The starting design is an antibody Fv that sits on a largely helical face of the bacterial ribonuclease VapC. Its heavy chain (HC) covers a hydrophobic patch, while its light chain (LC) meets a neighbouring acidic stretch.

Target sequence: MMVHLDTSVLVDALTGARRSFPPLERAVSRGHVIAISALALYEWVRGPRTPEEREDQEALLPSGEARGFGPAEAVRAADLYRALKRARGRDMDIAIAACALEHGARLWTLNPDDFQDIPGLRLYGDELKG

Starting design: VH: QVQLVQSGAEVKKPGSSVKVSCKASGYTSVFYIISWVRQAPGQGLEWIGGITTYNGNTNYNAKFQGRVTITVDKSTTTAYMELSSLRSEDTAVYFCARSEIVYRDYAFDVWGQGTTVTVSS VL: DIQMTQSPSSLSASVGDRVTITCKASQSINNRLAWYQQKPGKAPKFLIYAASNLESGVPDRFSGSGSGTDFTLTISSLQPEDFATYFCQQSSLKSWTFGQGTKLEIK

Folding the sequences together gives this model.
Amino acid sequence: MMVHLDTSVLVDALTGARRSFPPLERAVSRGHVIAISALALYEWVRGPRTPEEREDQEALLPSGEARGFGPAEAVRAADLYRALKRARGRDMDIAIAACALEHGARLWTLNPDDFQDIPGLRLYGDELKG
Amino acid sequence: QVQLVQSGAEVKKPGSSVKVSCKASGYTSVFYIISWVRQAPGQGLEWIGGITTYNGNTNYNAKFQGRVTITVDKSTTTAYMELSSLRSEDTAVYFCARSEIVYRDYAFDVWGQGTTVTVSS
Amino acid sequence: DIQMTQSPSSLSASVGDRVTITCKASQSINNRLAWYQQKPGKAPKFLIYAASNLESGVPDRFSGSGSGTDFTLTISSLQPEDFATYFCQQSSLKSWTFGQGTKLEIK
Repeated sequence: MMVHLDTSVLVDALTGARRSFPPLERAVSRGHVIAISALALYEWVRGPRTPEEREDQEALLPSGEARGFGPAEAVRAADLYRALKRARGRDMDIAIAACALEHGARLWTLNPDDFQDIPGLRLYGDELKG
Repeated sequence: QVQLVQSGAEVKKPGSSVKVSCKASGYTSVFYIISWVRQAPGQGLEWIGGITTYNGNTNYNAKFQGRVTITVDKSTTTAYMELSSLRSEDTAVYFCARSEIVYRDYAFDVWGQGTTVTVSS
Repeated sequence: DIQMTQSPSSLSASVGDRVTITCKASQSINNRLAWYQQKPGKAPKFLIYAASNLESGVPDRFSGSGSGTDFTLTISSLQPEDFATYFCQQSSLKSWTFGQGTKLEIK
């Protein structure tokens, strides 16, 4: 299935102790397709990345293949914003979620509580309950 | 142990193409790159290009862009390099080499044995 | 493209000598620098990654240092099996660029 990584997973996979990198390897070995949105790419690049970390991200998830945020994603993000009781200050997370929804993807995040209230969004990890 | 085993030597005429294979055996991660590196007689090492095996994305040295195609068959864990419009200066030993994404800073930790390609009339 | 310049191009030394080979990058590659040993007719052998990290099974007499643009491979006490050609290699950006090689010959 398609899985979008949010920025938290990308950072945890490619920086520091790289704790999320082995789970990414396992997800791909099980046949899942991993991707990032252009918004997750923006958050990654604007952060304190070394040139080496940028190269790791390019090797794993090339910037040219990041999933776009176009009019359909913008409309869905706006609809989500208006539907949520607590939307203020969450513009980027809502937009990332909207991108996942428009691309039929599940979202992989280390902060599931930040996304639990988003209508229709499925988080990666549901198969582990089987 | 991971091993890379390459196809046998080739003798080719100018203007033709050659396709060299590189089969990976042993345990491999899913996030690795197979690169092709050549060495002309008495010369140094020259990176030709590589393929990220899990997604098929390729990068090529600009010198070879337009003449080289690198592919992978995931079902057989075999990478291929095809070099077209061969010239005498393409005579070299062609190596495949593996790097892992993230680990060892992309150093080529495993090398194939090399495939000699001779281009002569 | 990042160019890698090794020096010397060739070098003669005796068993037991300390040998130093240098590698200079045309722009900063931080520490993304590897060293390889190649004997005639053989594929290169991986020695060092990230400028200074020795691969498992490589003798302790090999060491690497440097960052940015200037790097050094040192063999602290040369052994007969160490004469070979040595290559540095950078893996920054979308390319792998090798130095031209240093041929180490025994006196």

Every structure and binding outcome here is computed, and none has been measured. Numbering runs sequentially along each chain rather than by an antibody scheme, and residues without an HC or LC label belong to the target.

HC Phe31 lies among Phe21, Leu24, Glu25, Val28 and Leu60, with HC Val30 and HC Tyr54 also against Val28. In the third heavy-chain loop, HC Ile101 covers Ala59 and Leu60, HC Val102 and HC Tyr103 meet Phe21, and HC Tyr106 hydrogen-bonds to Asp56. LC Arg32 forms salt bridges with Glu55 and Asp56.

The first step combines HC Phe31Ile, HC Tyr54His, HC Asn57Arg and HC Val102Pro. Versus the starting design, this variant is predicted to be an equally good binder. The arginine turns a hydrogen bond with Glu65 into a salt bridge and reaches Pro62, and the proline keeps the valine's contacts. However, the isoleucine loses Leu24, the histidine loses Val28, and LC Arg32 no longer pairs with Asp56. Gains and losses may cancel, and the starting design stays.

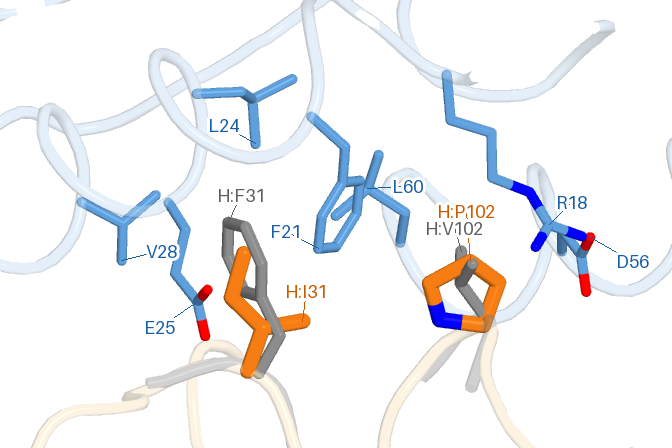
HC Phe31Ile and HC Val102Pro, with old side chains in gray, new ones in orange, and target residues including Arg18, Phe21 and Leu60 in blue. Dashes in these pictures mark polar contacts in a single prediction; only those that persist from model to model count as bonds in the text.

Swap in HC Phe31Leu alone and the design is expected to bind much like the start. Leucine gives up Leu24 but keeps the ring's other partners, and HC Tyr103 gains contact with Glu25. An aromatic ring appears dispensable here, though the change is not kept.

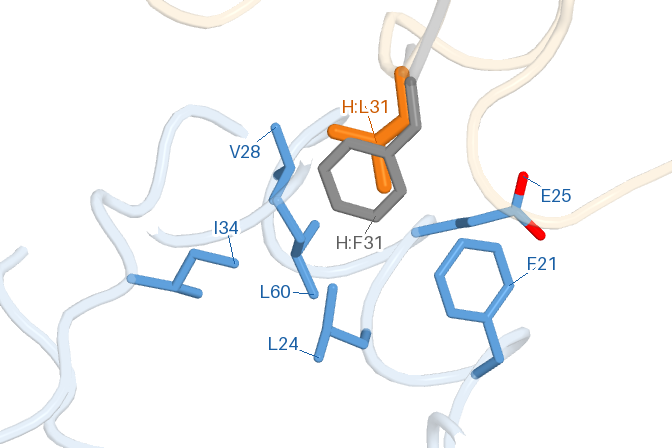
HC Phe31Leu beside Phe21, Leu24, Val28 and Leu60.

For HC Val102Gly with HC Tyr103Phe, the model expects binding to rise. The valine rested against Arg18, Phe21 and Asp56, whereas the glycine hydrogen-bonds to Arg18 through its backbone. The phenylalanine stays on Phe21. HC Val30 gains a backbone hydrogen bond to Glu25, although the light chain loosens its hold on Glu52. Removing a branched side chain may let the main chain approach Arg18, but neither change is tested alone. Both are carried forward.

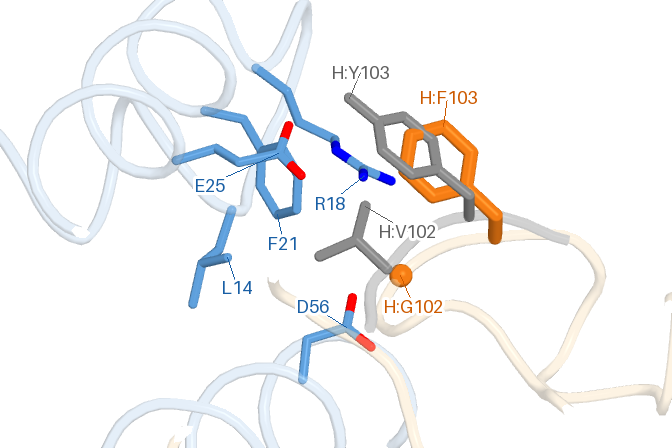
HC Val102Gly and HC Tyr103Phe near Arg18, Phe21 and Asp56.

Versus the best design so far, the LC Trp96Ser variant is predicted to be the stronger binder. Neither the tryptophan nor the serine, in the third light-chain loop, makes a lasting contact with VapC, so the contacts do not explain the gain. An indirect effect on how the loops settle is possible. The serine is kept.

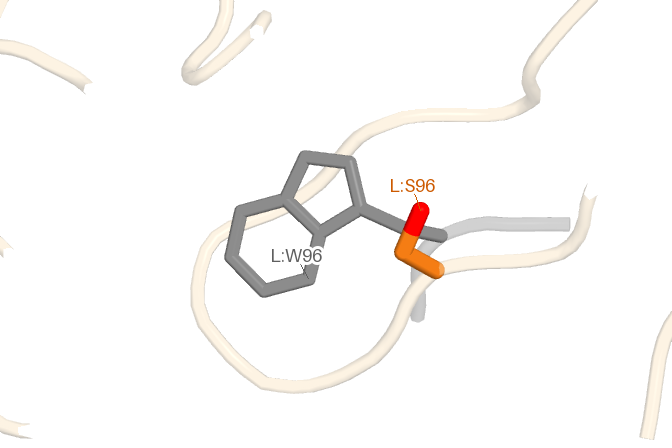
LC Trp96Ser, with no target residue near enough to be drawn.

Swap HC Phe31Leu into this updated design and its predicted binding ends up about the same. Once more Leu24 is lost while Phe21, Glu25, Val28 and Leu60 remain covered, which seems to be enough. The phenylalanine stays.

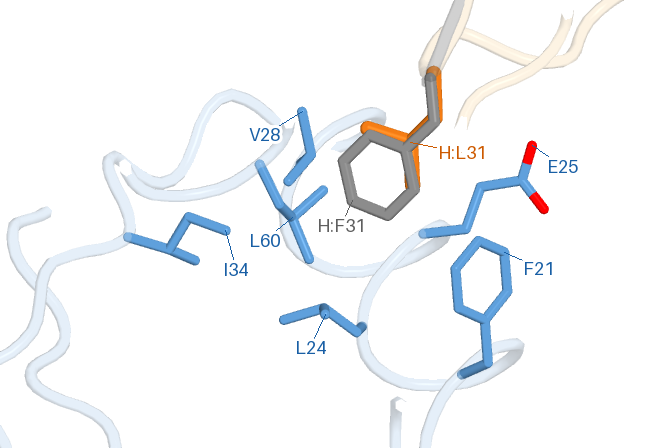
HC Phe31Leu among Phe21, Leu24, Glu25, Val28 and Leu60.

For HC Ile101Leu, the model expects binding to fall. Leucine retains Ala59 and Leu60 and also reaches Phe21, but HC Phe103 loses its own contact with that ring. Moving the side chain's branch point may displace a better partner for Phe21, so an added contact need not be a gain. The isoleucine is retained.

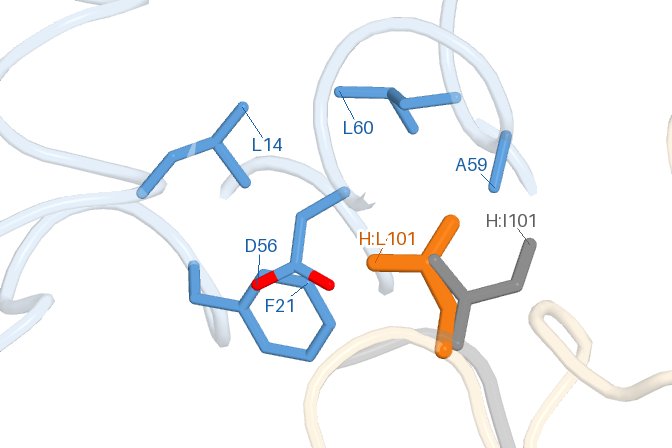
HC Ile101Leu with Phe21, Ala59 and Leu60.

The next step pairs HC Phe31Ile with LC Ser96Thr. Versus the best design so far, the variant is predicted to be the weaker binder, and it is dropped. The isoleucine reaches neither Phe21 nor Leu24. HC Phe103 also leaves Phe21, HC Val30 loses its hydrogen bond to Glu25, and LC Leu93 parts from Glu58. The threonine, like the serine, has no stable target contact. Uncovering Phe21 is a plausible cause, but isoleucine kept that contact in the first step and cannot be blamed alone.

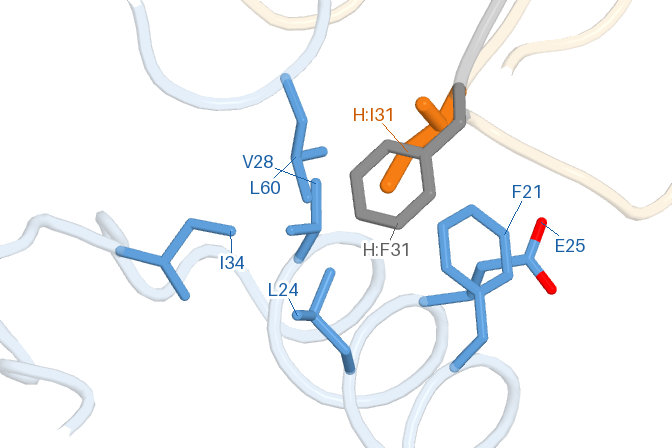
HC Phe31Ile beside Phe21, Leu24, Glu25 and Val28.

Swap in HC Phe31Tyr and the design ends up a far weaker binder in the prediction. The ring keeps most of its neighbours, but a hydrogen bond to the Leu24 backbone replaces packing against that residue. HC Tyr54 loses contact with Ile34, and HC Asn55 loses a hydrogen bond to the Ala59 backbone. Since leucine is tolerated here, the likely difficulty is the hydroxyl, which needs room and must shed water to enter a mostly nonpolar site. The change is discarded.

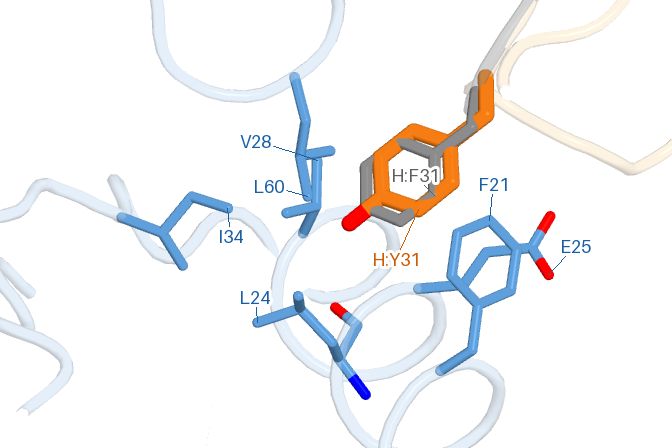
HC Phe31Tyr with Phe21, Leu24, Val28, Ile34 and Leu60.

For HC Ser29Pro, HC Thr52Val, HC Tyr54Ala and HC Phe103Lys together, the model expects binding to hold. Proline gives up the serine's hydrogen bond to Glu25, and valine, like threonine, only grazes Ala59. Alanine merely brushes Val28, where tyrosine engaged Val28, Ile34 and Leu60. Lysine leaves Phe21, and HC Gly102 releases Arg18. A new hydrogen bond from HC Asn55 to the Leu60 backbone seems small compensation, so the contacts do not account for the tie. None of these changes is kept.

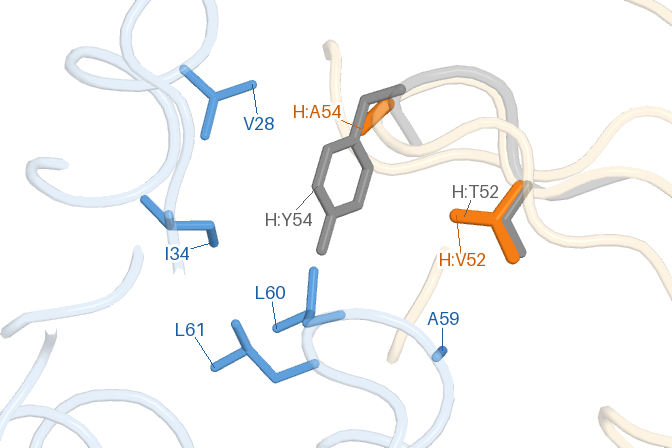
HC Tyr54Ala and HC Thr52Val near Val28, Ile34, Ala59 and Leu60.

Versus the best design so far, the variant with HC Phe31Leu and LC Arg32His is computed to be an equally good binder. The leucine behaves as before. The histidine exchanges the arginine's salt bridge to Glu55 for a hydrogen bond and packing with Glu52, perhaps an even trade along the acidic stretch. HC Asn55 loses its bond to Ala59, and HC Ile101 slips off Leu60. The pair is not adopted at this step.

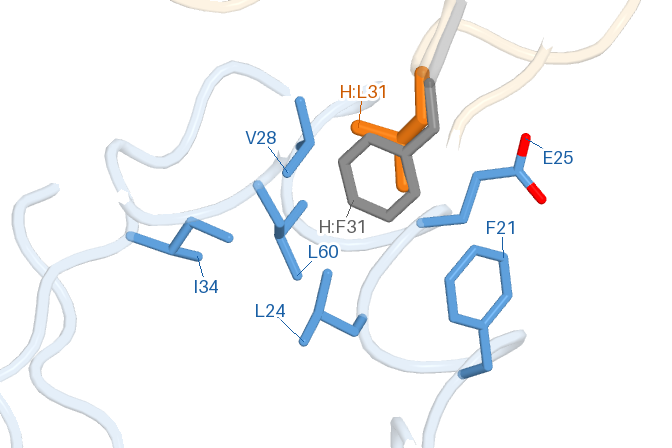
HC Phe31Leu facing Phe21, Glu25, Val28 and Leu60.

Swap in HC Val30Asp, HC Tyr54Val, HC Ile101Trp and HC Tyr106Val, and the design is predicted to bind far more weakly. It cannot be placed reliably on VapC, so only the old contacts offer clues. Aspartate brings a negative charge near Glu25, tryptophan may crowd Ala59 and Leu60, and the valines remove broad rings, including the one whose residue bonded to Asp56. Any of these could contribute, and all are dropped.

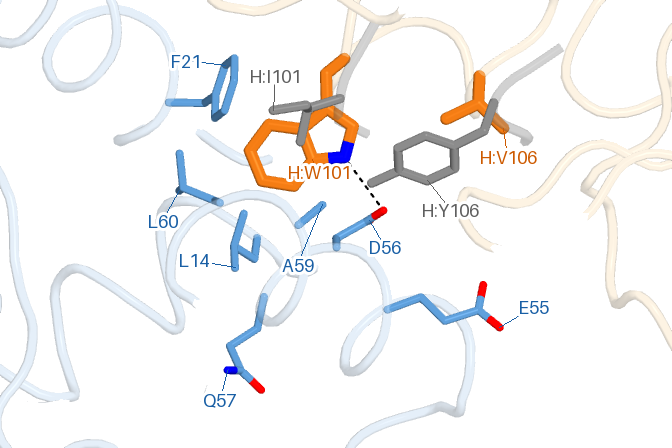
HC Ile101Trp and HC Tyr106Val with Phe21, Glu55, Asp56, Ala59 and Leu60.

For HC Phe31Leu, HC Tyr54His, HC Asp105Asn and LC Arg32His together, the model expects binding to rise. HC Leu31 again gives up Leu24, and LC His32 again takes Glu52 in place of Glu55. HC His54 loses Ile34 but still lies against Val28 and Leu60 and bonds to the latter's backbone. HC Asn105 just reaches Glu52, whereas the aspartate had no stable contact.

Because HC Phe31Leu with LC Arg32His only tied earlier, the gain seems to need one or both of the other changes. Removing a negative charge near the acidic stretch is a reasonable explanation, though no variant isolates it. All four changes are carried forward.

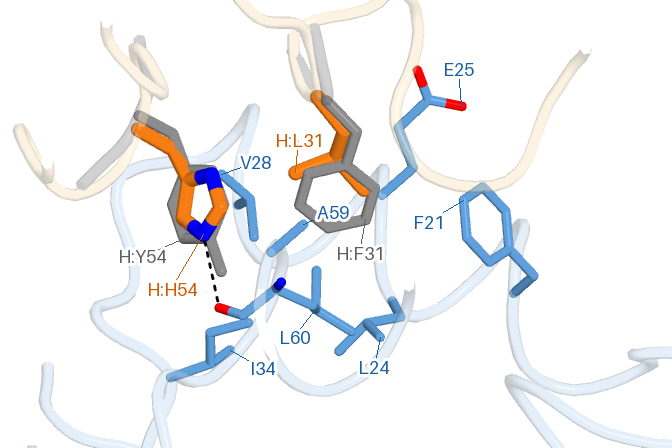
HC Phe31Leu and HC Tyr54His beside Phe21, Val28, Ile34 and Leu60.

Versus the best design so far, the LC Asn30Asp variant is expected to bind about equally well. By now the asparagine only skims Glu52, and the aspartate makes no persistent contact. This position is probably peripheral enough for the new charge to stay in water. The asparagine remains.

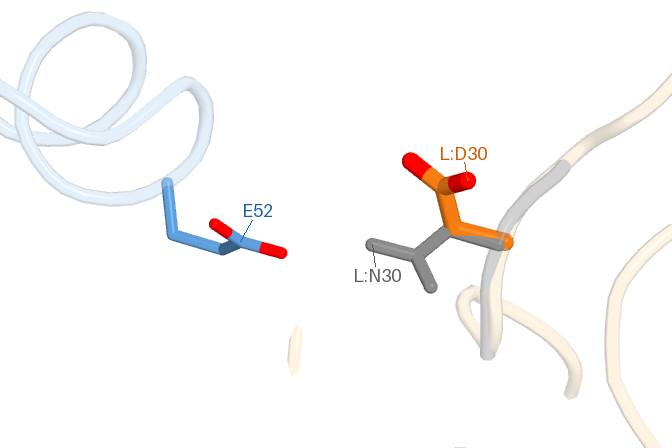
LC Asn30Asp near Glu52.

Swap in HC Phe103Gln with HC Tyr106His and the modelled result is a weaker binder. Glutamine abandons Phe21. Histidine preserves the tyrosine's contact with Glu55 and hydrogen bond to Asp56, but no longer covers Ala59. HC Gly102 gains a backbone bond to Asp56, while HC Asn55 loses its bond to Ala59. The polar contacts apparently do not make up for the lost packing, and neither change is kept.

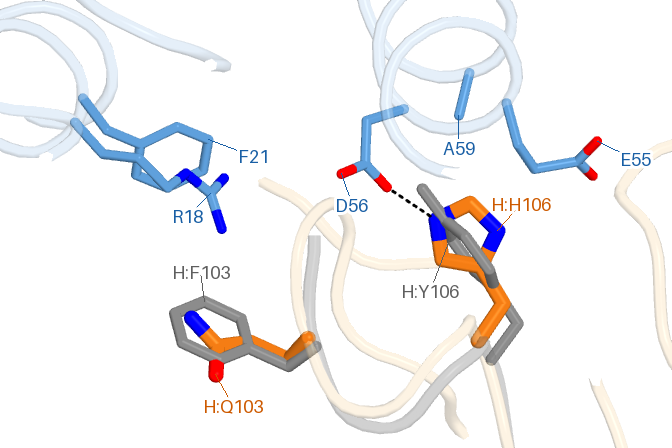
HC Tyr106His and HC Phe103Gln with Phe21, Glu55, Asp56 and Ala59.

For HC Asn57Gln, HC Gly102Glu, HC Phe103Leu and LC Asn31Tyr, the model expects binding to fall. The glutamine stays against Pro62, and the tyrosine turns a faint contact with Glu52 into a hydrogen bond. The glutamate replaces the glycine's backbone bond to Arg18 with a salt bridge and also lies against Phe21 and Asp56. The leucine, however, fails to hold Phe21. That loss, or placing a carboxylate beside Asp56, may outweigh the new bonds. The set is discarded.

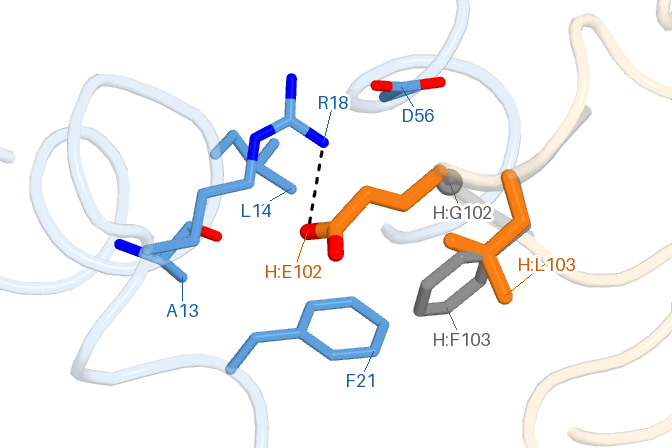
HC Gly102Glu and HC Phe103Leu near Arg18, Phe21 and Asp56.

The best design overall carries HC Phe31Leu, HC Tyr54His, HC Val102Gly, HC Tyr103Phe, HC Asp105Asn, LC Arg32His and LC Trp96Ser. It is predicted to bind far better than the start, and its interface is modelled with confidence.

Final design: VH: QVQLVQSGAEVKKPGSSVKVSCKASGYTSVLYIISWVRQAPGQGLEWIGGITTHNGNTNYNAKFQGRVTITVDKSTTTAYMELSSLRSEDTAVYFCARSEIGFRNYAFDVWGQGTTVTVSS VL: DIQMTQSPSSLSASVGDRVTITCKASQSINNHLAWYQQKPGKAPKFLIYAASNLESGVPDRFSGSGSGTDFTLTISSLQPEDFATYFCQQSSLKSSTFGQGTKLEIK

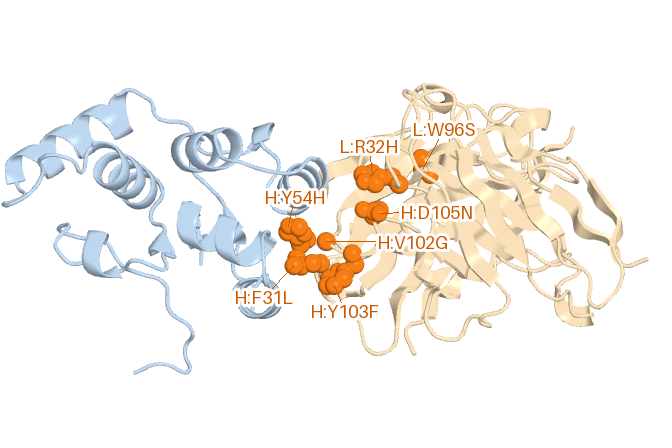
The whole final complex, with VapC in pale blue, the binder in pale orange and the side chains that differ from the start as orange spheres.

Against VapC, the predictions favor closely fitting nonpolar side chains over Phe21, Val28, Ala59 and Leu60. That means leucine or phenylalanine at HC 31, supported by HC Val30, with isoleucine rather than leucine at HC 101 and an aromatic ring at HC 103. Loss of that ring's contact with Phe21 recurs among the variants predicted to be weaker, although one combination tolerates it. At HC 54, histidine or tyrosine can both cover Val28 and bond to the Leu60 backbone.

Around this patch, the favored design uses hydrogen bonds: the HC Gly102 backbone to Arg18, HC Tyr106 to Asp56, LC His32 to Glu52 and the LC Leu93 backbone to Glu55. It also has a neutral residue at HC 105, supported only in combination, and a small serine at LC 96, which helps without a steady target contact. The predictions argue against tyrosine at HC 31, against changing the size and charge of several central residues at once, and against giving up hydrophobic packing for an extra salt bridge or hydrogen bond.